The starting design is a nanobody set against a DUF1573 domain-containing protein from Duncaniella. Structures and outcomes here all come from a prediction model, and none has been measured in a laboratory.

Target sequence: STGLSELASDTLSETLPKVISNTNNIVDVDENIINLEKVQVGSSLHRDVLFSNIGNDTVFINKVVASCNCMELVFMEEYLKPNSDIKAILNYKADTIPESIEGTIHIFYKDFESPSVIQIKGLKIN

Starting nanobody: QVQLVESGGGLVQAGDSLRLACAASGITFSLYAMGWFRQAPGKEREYIARISGGGDFSYYADSVKGRYTISRDNAKNTAYLQMNSLKPEDTANYYCAASDDASGISSESFYDYWGQGTQVTVSS

The predicted pose of the binder on its target:
Amino acid sequence: STGLSELASDTLSETLPKVISNTNNIVDVDENIINLEKVQVGSSLHRDVLFSNIGNDTVFINKVVASCNCMELVFMEEYLKPNSDIKAILNYKADTIPESIEGTIHIFYKDFESPSVIQIKGLKIN
Amino acid sequence: QVQLVESGGGLVQAGDSLRLACAASGITFSLYAMGWFRQAPGKEREYIARISGGGDFSYYADSVKGRYTISRDNAKNTAYLQMNSLKPEDTANYYCAASDDASGISSESFYDYWGQGTQVTVSS
């Protein structure tokens, strides 16, 4: 995972959170958390998310499941080669109700039991 | 039996706009993400755009960003591609495709169903 100081130093709406996946040595990282911070009601945003394969085998992405239709995570490639990163795009659309953002995204890998789990947090504001 | 049928292609002049439609049958349309691809003569098929099953999220290839808009009407089981400021380089056969919305993958191999294509020709 990336350090918190790197995330804090990025002042653009895009933050580059990193999710690590390792087929040989997967550590269940307690909930990778992407904090969207404050999001205006009625707005949409996107954010790049890096996925890293630190293992010895190519990892194949099988399925991506979001907890609501207000968000999605989209991969442009279906493979993560050993010791490589790929980029996915997180899309979020805020409704008009100013309340907290809570969601999860599960990424399932072919021939691998444990999904990657990303927790999405934030606050919709007027 | 799942069918995707494209329409709206044709011959237009550079600078014109054109709207393609993709009518779907045989699926529960709102459960499928819809995509558009194109294939120019002598080239590999190229990803253009994707819209989520609910219609809330759209994603575009850099080559068309700002000129094309993908949309859908789930009541009519139809997806659309609005193409503005057309250029001769946009000449291609345009295909719509459907993927299980939960896949979250834009790669061509993850689209389960494909239309037959509709030709768009842009003259200078």
């Amino acid at each position: 995972s990336t350090g918190l100081s790197e995330l804090a130093s990025d002042t653009l709406s895009e933050t580059l959170p990193k999710v690590i996946s390792n087929t040989n040595n997967i550590v269940d990282v307690d909930e990778n958390i992407i904090n969207l911070e404050k999001v205006q009601v009625g707005s949409s945003l996107h954010r790049d998310v890096l996925f890293s394969n630190i293992g010895n085998d190519t990892v194949f992405i099988n399925k991506v499941v979001a907890s609501c239709n207000c968000m999605e995570l989209v991969f442009m490639e279906e493979y993560l080669k050993p010791n490589s990163d790929i980029k996915a795009i997180l899309n979020y659309k805020a409704d008009t109700i100013p309340e907290s953002i809570e969601g999860t995204i599960h990424i399932f890998y072919k021939d691998f039991e444990s999904p990657s789990v990303i927790q999405i947090k934030g606050l919709k504001i007027n | 039996q799942v069918q995707l049928v494209e329409s709206g292609g044709g011959l237009v002049q550079a600078g014109d706009s054109l709207r393609l439609a993709c009518a779907a049958s045989g699926i529960t349309f709102s459960l499928y993400a819809m995509g558009w691809f194109r294939q120019a003569p002598g080239k590999e098929r190229e990803y253009i755009a994707r819209i989520s099953g609910g219609g809330d999220f759209s994603y575009y290839a850099d080559s068309v960003k700002g000129r094309y808009t993908i949309s859908r009407d789930n009541a009519k089981n139809t997806a659309y591609l609005q193409m503005n400021s057309l250029k001769p380089e946009d000449t291609a056969n345009y295909y719509c495709a459907a993927s299980d919305d939960a896949s979250g993958i834009s790669s061509e191999s993850f689209y389960d169903y494909w239309g037959q294509g509709t030709q768009v020709t842009v003259s200078s």

Residues are numbered sequentially along each chain, without antibody numbering. The nanobody holds on with two loops. In CDR2, F57 lies against target C70, M71, E72, N91, Y92 and K93, and Y59 rests on target I89. In CDR3, A102 and S103 form backbone hydrogen bonds with target V64, as G104 and S106 do with target F75. Binder I105 leans on target I61, S109 and F110 meet target E78, and D101 sits near the like charge of target E72. Each trial alters the running best, initially this design, and is compared with it.

What happens with F57T + A102K, one change in each loop? Predicted binding is greatly reduced. The model finds no reliable placement for the nanobody, so there are no new contacts to read. Threonine is much smaller than the ring it replaces, and lysine adds a long, charged chain where the binder's backbone meets target V64. Either could be responsible.

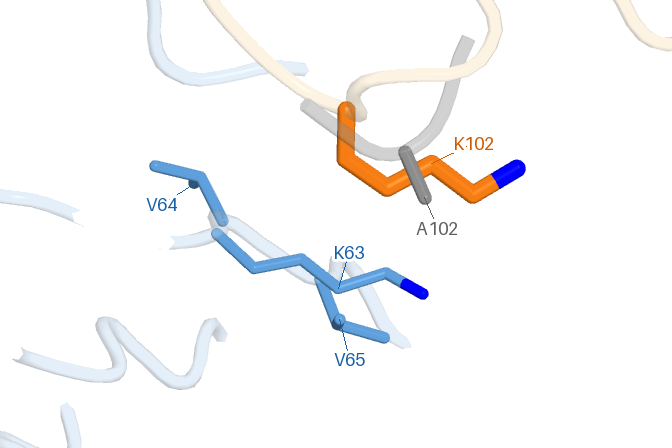
A102K near target K63, V64 and V65, with the variant laid onto the earlier design's pose, the old side chain gray, the new one orange and the target's residues blue. In every panel, a dashed line is a polar contact in that particular model; the text counts only contacts that most of the models share.

How does G53K + A102S fare? The modelled interaction gets stronger, and both changes enter the running best. In CDR2, G53 had no consistent partner, whereas lysine reaches target N69. S102 loses alanine's backbone bond to target V64 and only grazes target V64, E72, L73 and V74. The added reach may help, but the trial cannot divide the credit.

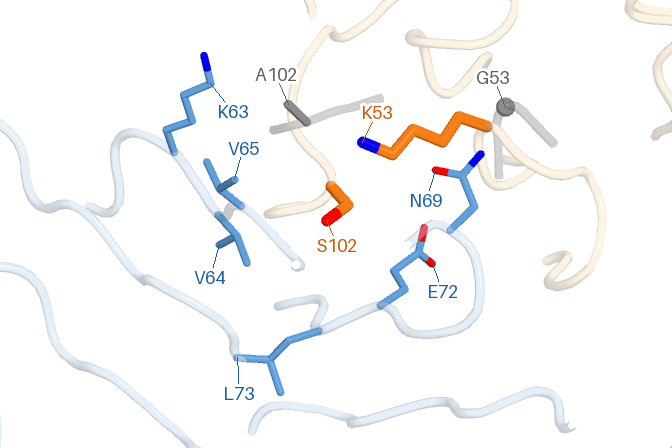
G53K and A102S with target K63, V64, V65, N69, E72 and L73.

Does D101E, which lengthens an acid in CDR3, make a difference? Predicted binding is essentially unchanged, and the running best stays. Glutamate rests against target K63 just as aspartate now does, while binder F57 picks up target C70 and M71. With the same charge and the same partner, the extra carbon seems to matter little.

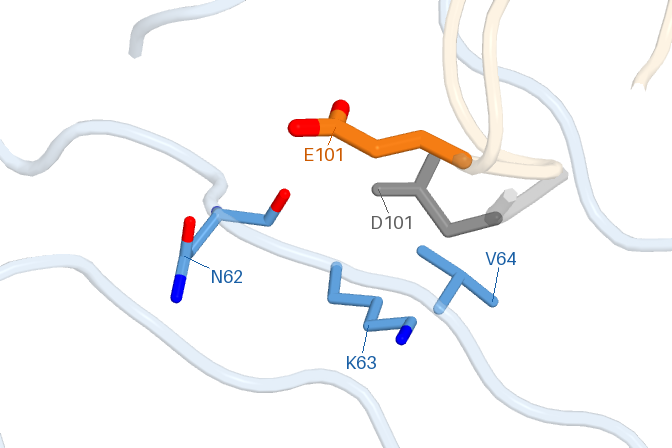
D101E beside target N62, K63 and V64.

What comes of F57N + S107H? The modelled interaction gets much weaker, and no dependable pose emerges. In the running best, F57 covers target E72, N91, Y92 and K93, and S107 in CDR3 hydrogen-bonds to target E78. A small amide probably cannot cover what the ring does, though the bulkier histidine may also contribute.

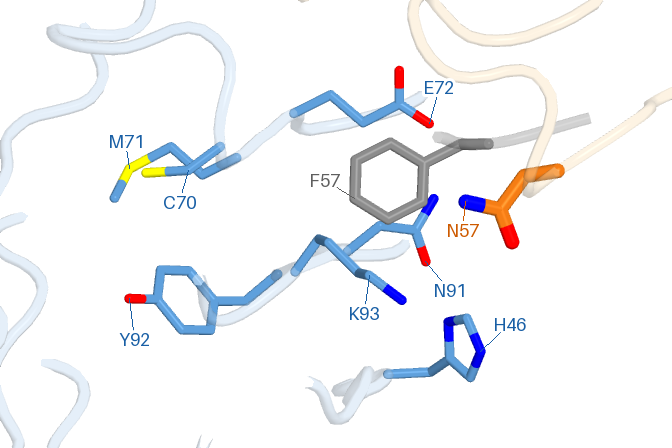
F57N among target C70, M71, E72, N91, Y92 and K93.

And if the pair is F57L + D101Q? Predicted binding is reduced. Leucine is hydrophobic, like phenylalanine, yet of the ring's partners it keeps only target N91. The uncharged Q101 lets go of target K63 and finds no lasting replacement. Binder G104 gains a backbone bond to target E77, but S107 and S109 lose their bonds to target E78. Both changed sites give up contact, so either may be at fault.

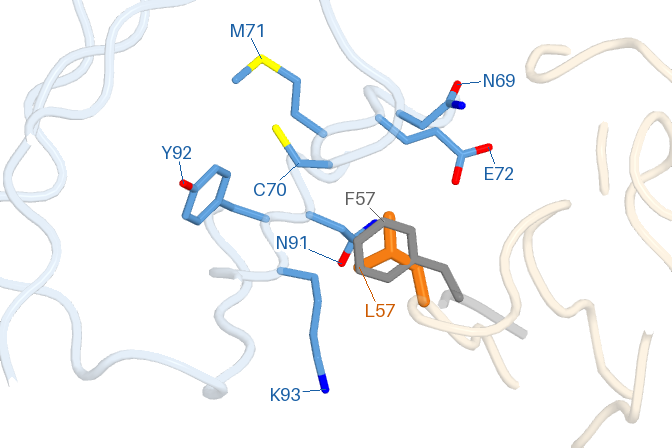
F57L with target C70, M71, E72, N91, Y92 and K93.

What about F57L + Y59R, both in CDR2? This pair weakens the modelled interaction and leaves the pose uncertain. In the running best, Y59 hydrogen-bonds to target E72 and N91 while lying against target V74. Arginine might seem a natural partner for that glutamate, but it lacks tyrosine's rigid ring, and the neighbouring ring at 57 disappears at the same time.

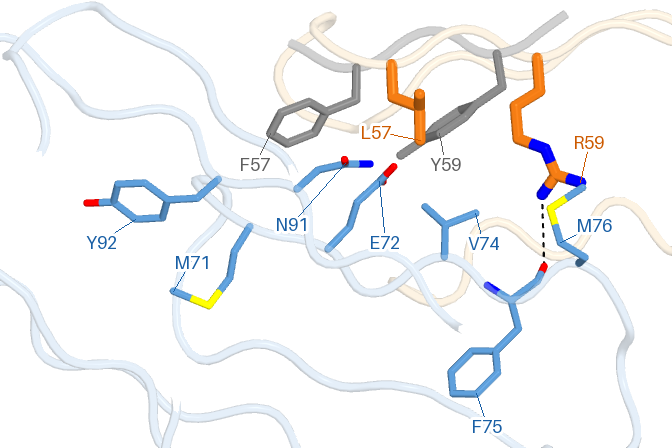
F57L and Y59R near target M71, E72, V74, N91 and Y92.

Where does F57L + G104R lead? Predicted binding is sharply reduced, and the model cannot place the nanobody with confidence. G104 only brushes target F75, but glycine allows tight turns, and arginine could crowd or reshape CDR3. The drop exceeds those of the other leucine pairs, which suggests a cost from arginine without isolating it.

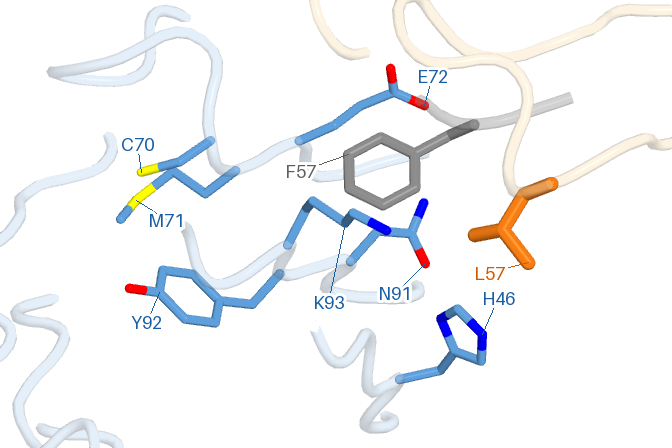
F57L facing target C70, M71, E72, N91, Y92 and K93.

What is the effect of S52V + G104A? The modelled interaction gets weaker. In CDR2, valine presses on target E72, which serine only skimmed, while A104 stays as lightly in touch with target F75 as glycine was. Binder D101 and S102 gain contacts with target V64, but F57 loses target E72 and Y92, and S109 loses target E78. Valine may be displacing the ring, although alanine's part cannot be separated.

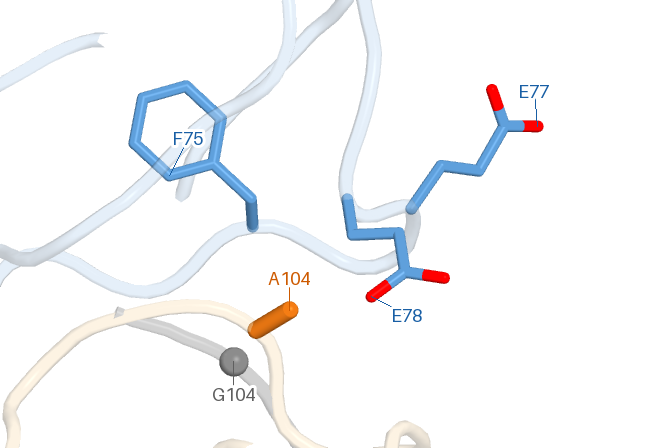
G104A beside target F75, E77 and E78.

How does the model respond to S107D alone? Predicted binding is about the same, so the change is not kept. Serine's hydrogen bond to target E78 gives way to two negative charges close together. The pose shifts, binder S109 also loses that glutamate, and F57 gains target M71. The shift may absorb the expected repulsion, but the contacts do not fully explain the tolerance.

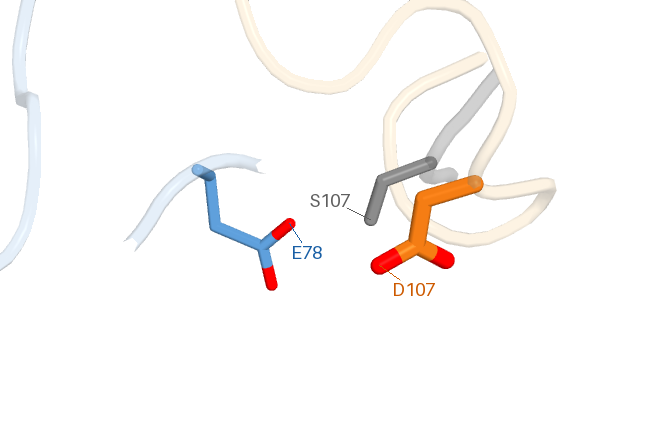
S107D next to target E78.

What follows from F57M + Y59E? A large reduction in predicted binding, with no trustworthy pose. Both aromatic side chains on this stretch of CDR2 are gone. Glutamate also brings a negative charge to where tyrosine bonded with target E72, which plausibly adds repulsion to the loss of packing.

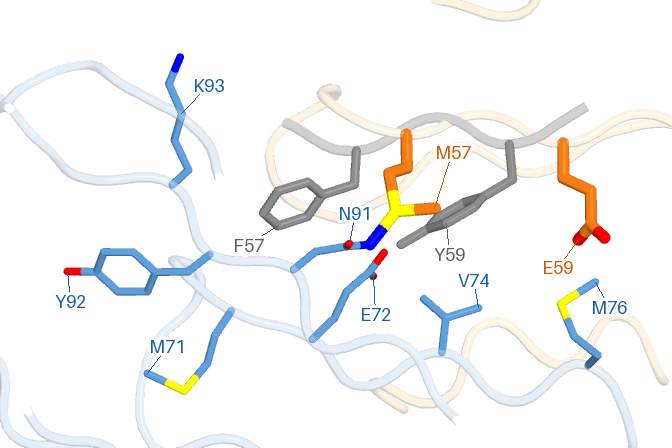
F57M and Y59E near target M71, E72, V74, N91, Y92 and K93.

And F57M by itself? The modelled interaction is weaker. Methionine keeps target N91 but loses target E72, Y92 and K93. Binder D101 and S102 gain contacts with target V64, S102 also bonds to the backbone of target L73, and S109 loses target E78. Here position 57 is isolated, and the likely lesson is that a flexible hydrophobic chain cannot match a broad, flat ring on this surface.

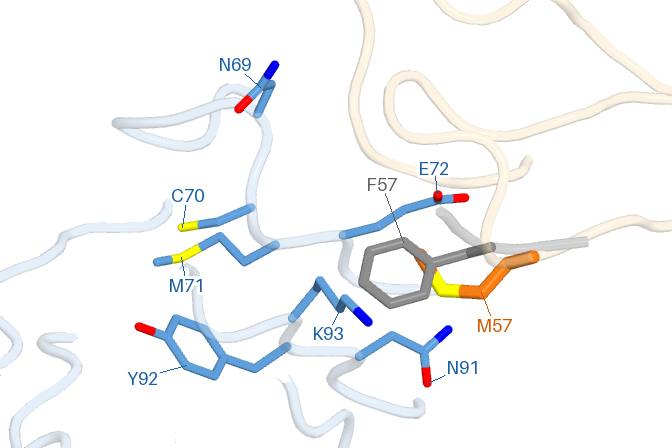
F57M among target C70, M71, E72, N91, Y92 and K93.

What does D101S do? Predicted binding is improved, and the change joins the running best. Serine keeps aspartate's contact with target K63 and adds a hydrogen bond to the backbone of target V64. Binder F57 extends over target C70 and M71, and G104 bonds to the backbone of target E77, although S107 and S109 release target E78. Since glutamate made no difference here, a small, neutral hydroxyl apparently suits this strand better than either acid.

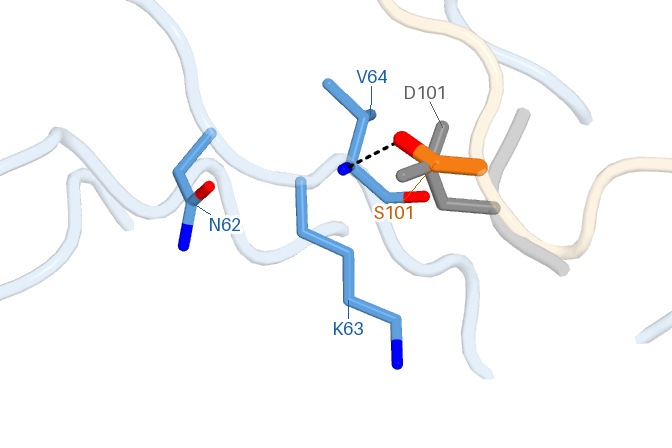
D101S with target N62, K63 and V64.

How does R50V + S52V turn out? Predicted binding is heavily reduced, and the pose becomes unreliable. Both original CDR2 residues make only glancing contact with target E72, so direct contacts hardly explain the size of the drop. Arginine may offset the glutamate's charge or support the binder's loops, and valine at 52 has already appeared in a weaker design.

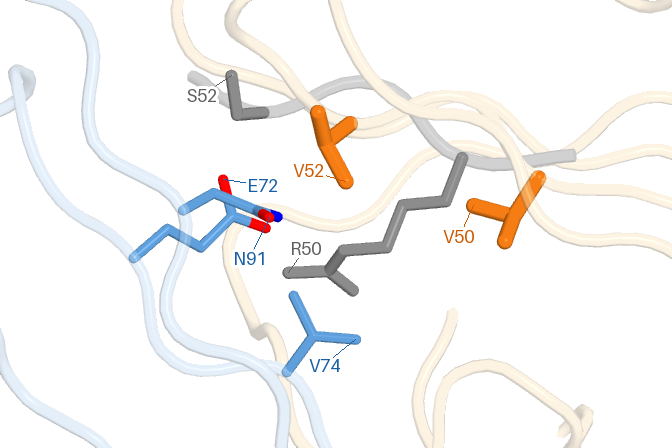
R50V and S52V near target E72, V74 and N91.

What happens when CDR3 takes S102R + S106F? The modelled interaction weakens. In the running best, S102 nestles against target E72 and V74 and bonds to the backbone of target L73 and F75. Arginine merely skims residues from target V64 to V74. At 106, phenylalanine trades serine's hydrogen bonds to the backbone of target M76 for packing against that residue, and binder Y47, in the framework, loses touch with it. Larger side chains seem to hinder the close approach these bonds need, though the two changes are not separated.

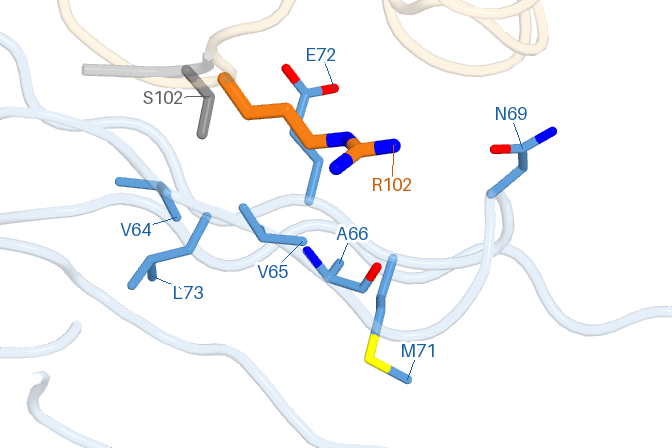
S102R with target V64, V65, A66, E72 and L73.

Does I105L, a swap between isomers, matter? It does: predicted binding is reduced. Isoleucine lies against target V74 and M76 and makes backbone bonds with target F75 and M76, while leucine only just reaches F75. Binder S102 and S103 gain contacts around target V64, but Y47 loses target M76 and F57 loses target C70 and M71. Moving the side chain's branch appears to reseat the loop, with effects extending to CDR2.

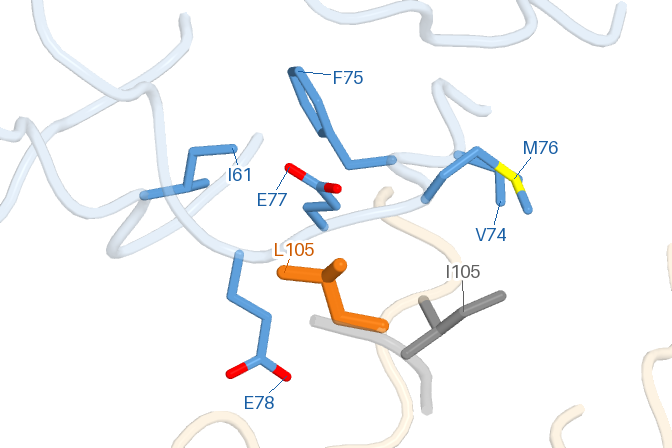
I105L beside target V74, F75, M76 and E77.

What is the result of F57M + F110Y? The modelled interaction gets far weaker. Methionine retains target M71, E72 and N91 but gives up target C70, Y92 and K93. In CDR3, Y110 keeps phenylalanine's contact with target E78 and adds a hydrogen bond to the backbone of target I61. F57M was costly alone in an earlier design, but the contacts do not explain why this drop is larger.

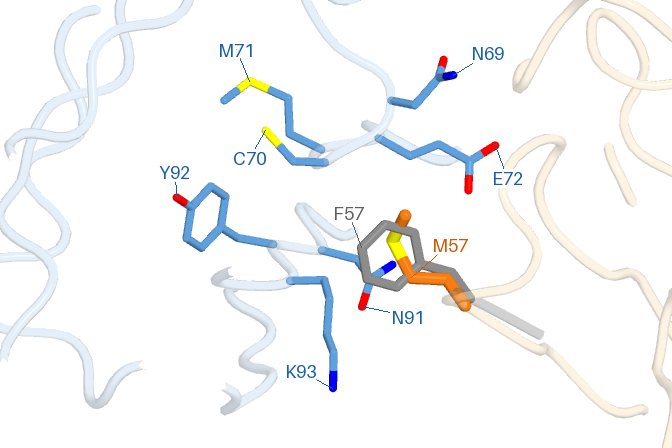
F57M against target C70, M71, E72, N91, Y92 and K93.

How about Y59S + S102R? Predicted binding is reduced. Serine keeps a hydroxyl at 59 but holds none of tyrosine's partners, target E72, V74 and N91, presumably because it is too short. R102 gives up serine's bonds to target L73 and F75 and only grazes target I61 and N62. Binder S101 and S103 gain contacts with target V64, which do not make up the difference.

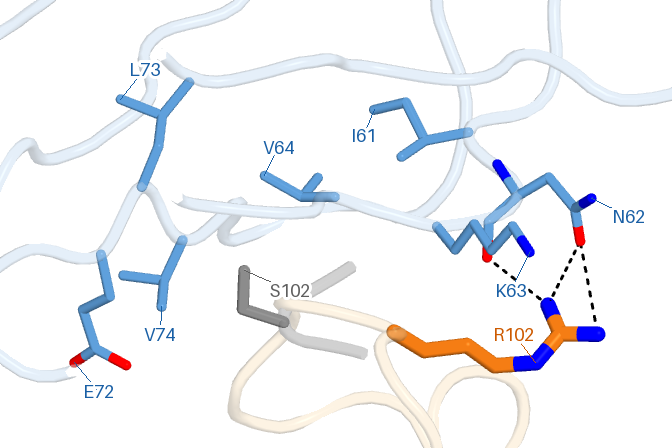
S102R near target I61, N62, E72, L73 and V74.

What does D56L + I105Q bring? The modelled interaction gets stronger, and both changes are carried forward. In CDR2, aspartate only brushed target N69 and K93, whereas leucine rests on K93, plausibly along the lysine's hydrocarbon stem. Q105 gives up isoleucine's packing and backbone bonds, touching target F75 and E77 only lightly. Binder S52 now rests on target E72, and S102 moves toward target V64. Because I105L shed the same contacts and did worse, L56 is a tempting explanation, but glutamine may also suit a loosely contacting position better than leucine. Neither change is tested alone.

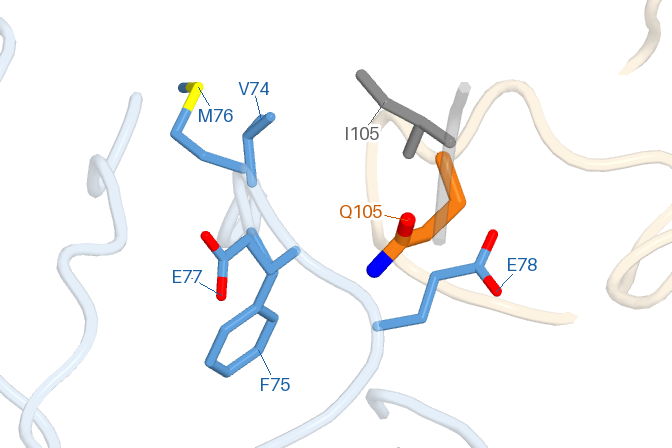
I105Q with target V74, F75, M76 and E77.

That design is the overall best, combining G53K + D56L + D101S + A102S + I105Q. Its predicted binding is greatly improved over the start, and its interface is modelled with confidence.

Final nanobody: QVQLVESGGGLVQAGDSLRLACAASGITFSLYAMGWFRQAPGKEREYIARISKGGLFSYYADSVKGRYTISRDNAKNTAYLQMNSLKPEDTANYYCAASDSSSGQSSESFYDYWGQGTQVTVSS

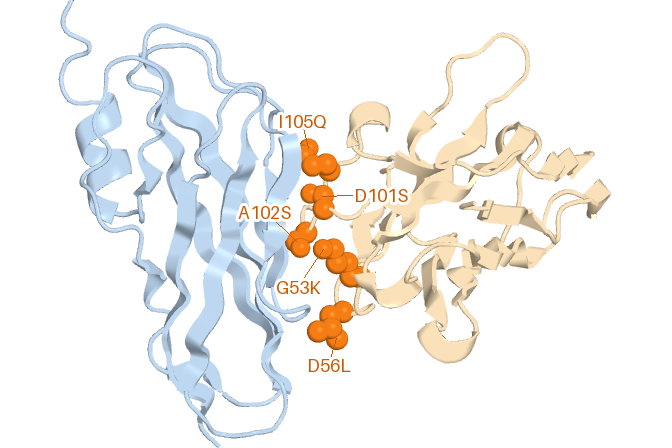
The whole final complex, with the target pale blue, the binder pale orange and the side chains that differ from the start shown as orange spheres.

So what does this target want from a binder? In CDR2, the predictions favor phenylalanine at 57, spread over target C70 to E72 and N91 to K93, and tyrosine at 59, bonding to target E72 and N91 while covering V74. Every design that replaces either ring has reduced predicted binding, though only F57M is tested alone. Leucine at 56, against target K93, and lysine at 53 each arrive in a favorable pair, but K53 has no clear contact in the final model.

In CDR3, the predictions favor small polar side chains at 101 to 103, where serines hydrogen-bond to the backbone of target V64, A66 and L73. Around them, binder D100 forms a salt bridge with target K63, S107 bonds to target E78, and F110 rests on target I61 and E78. The bond from 107 appears dispensable. The predictions argue against leucine at 105 and, on evidence from pairs only, against long basic side chains at 102 or 104, phenylalanine at 106, and valine at 50 or 52.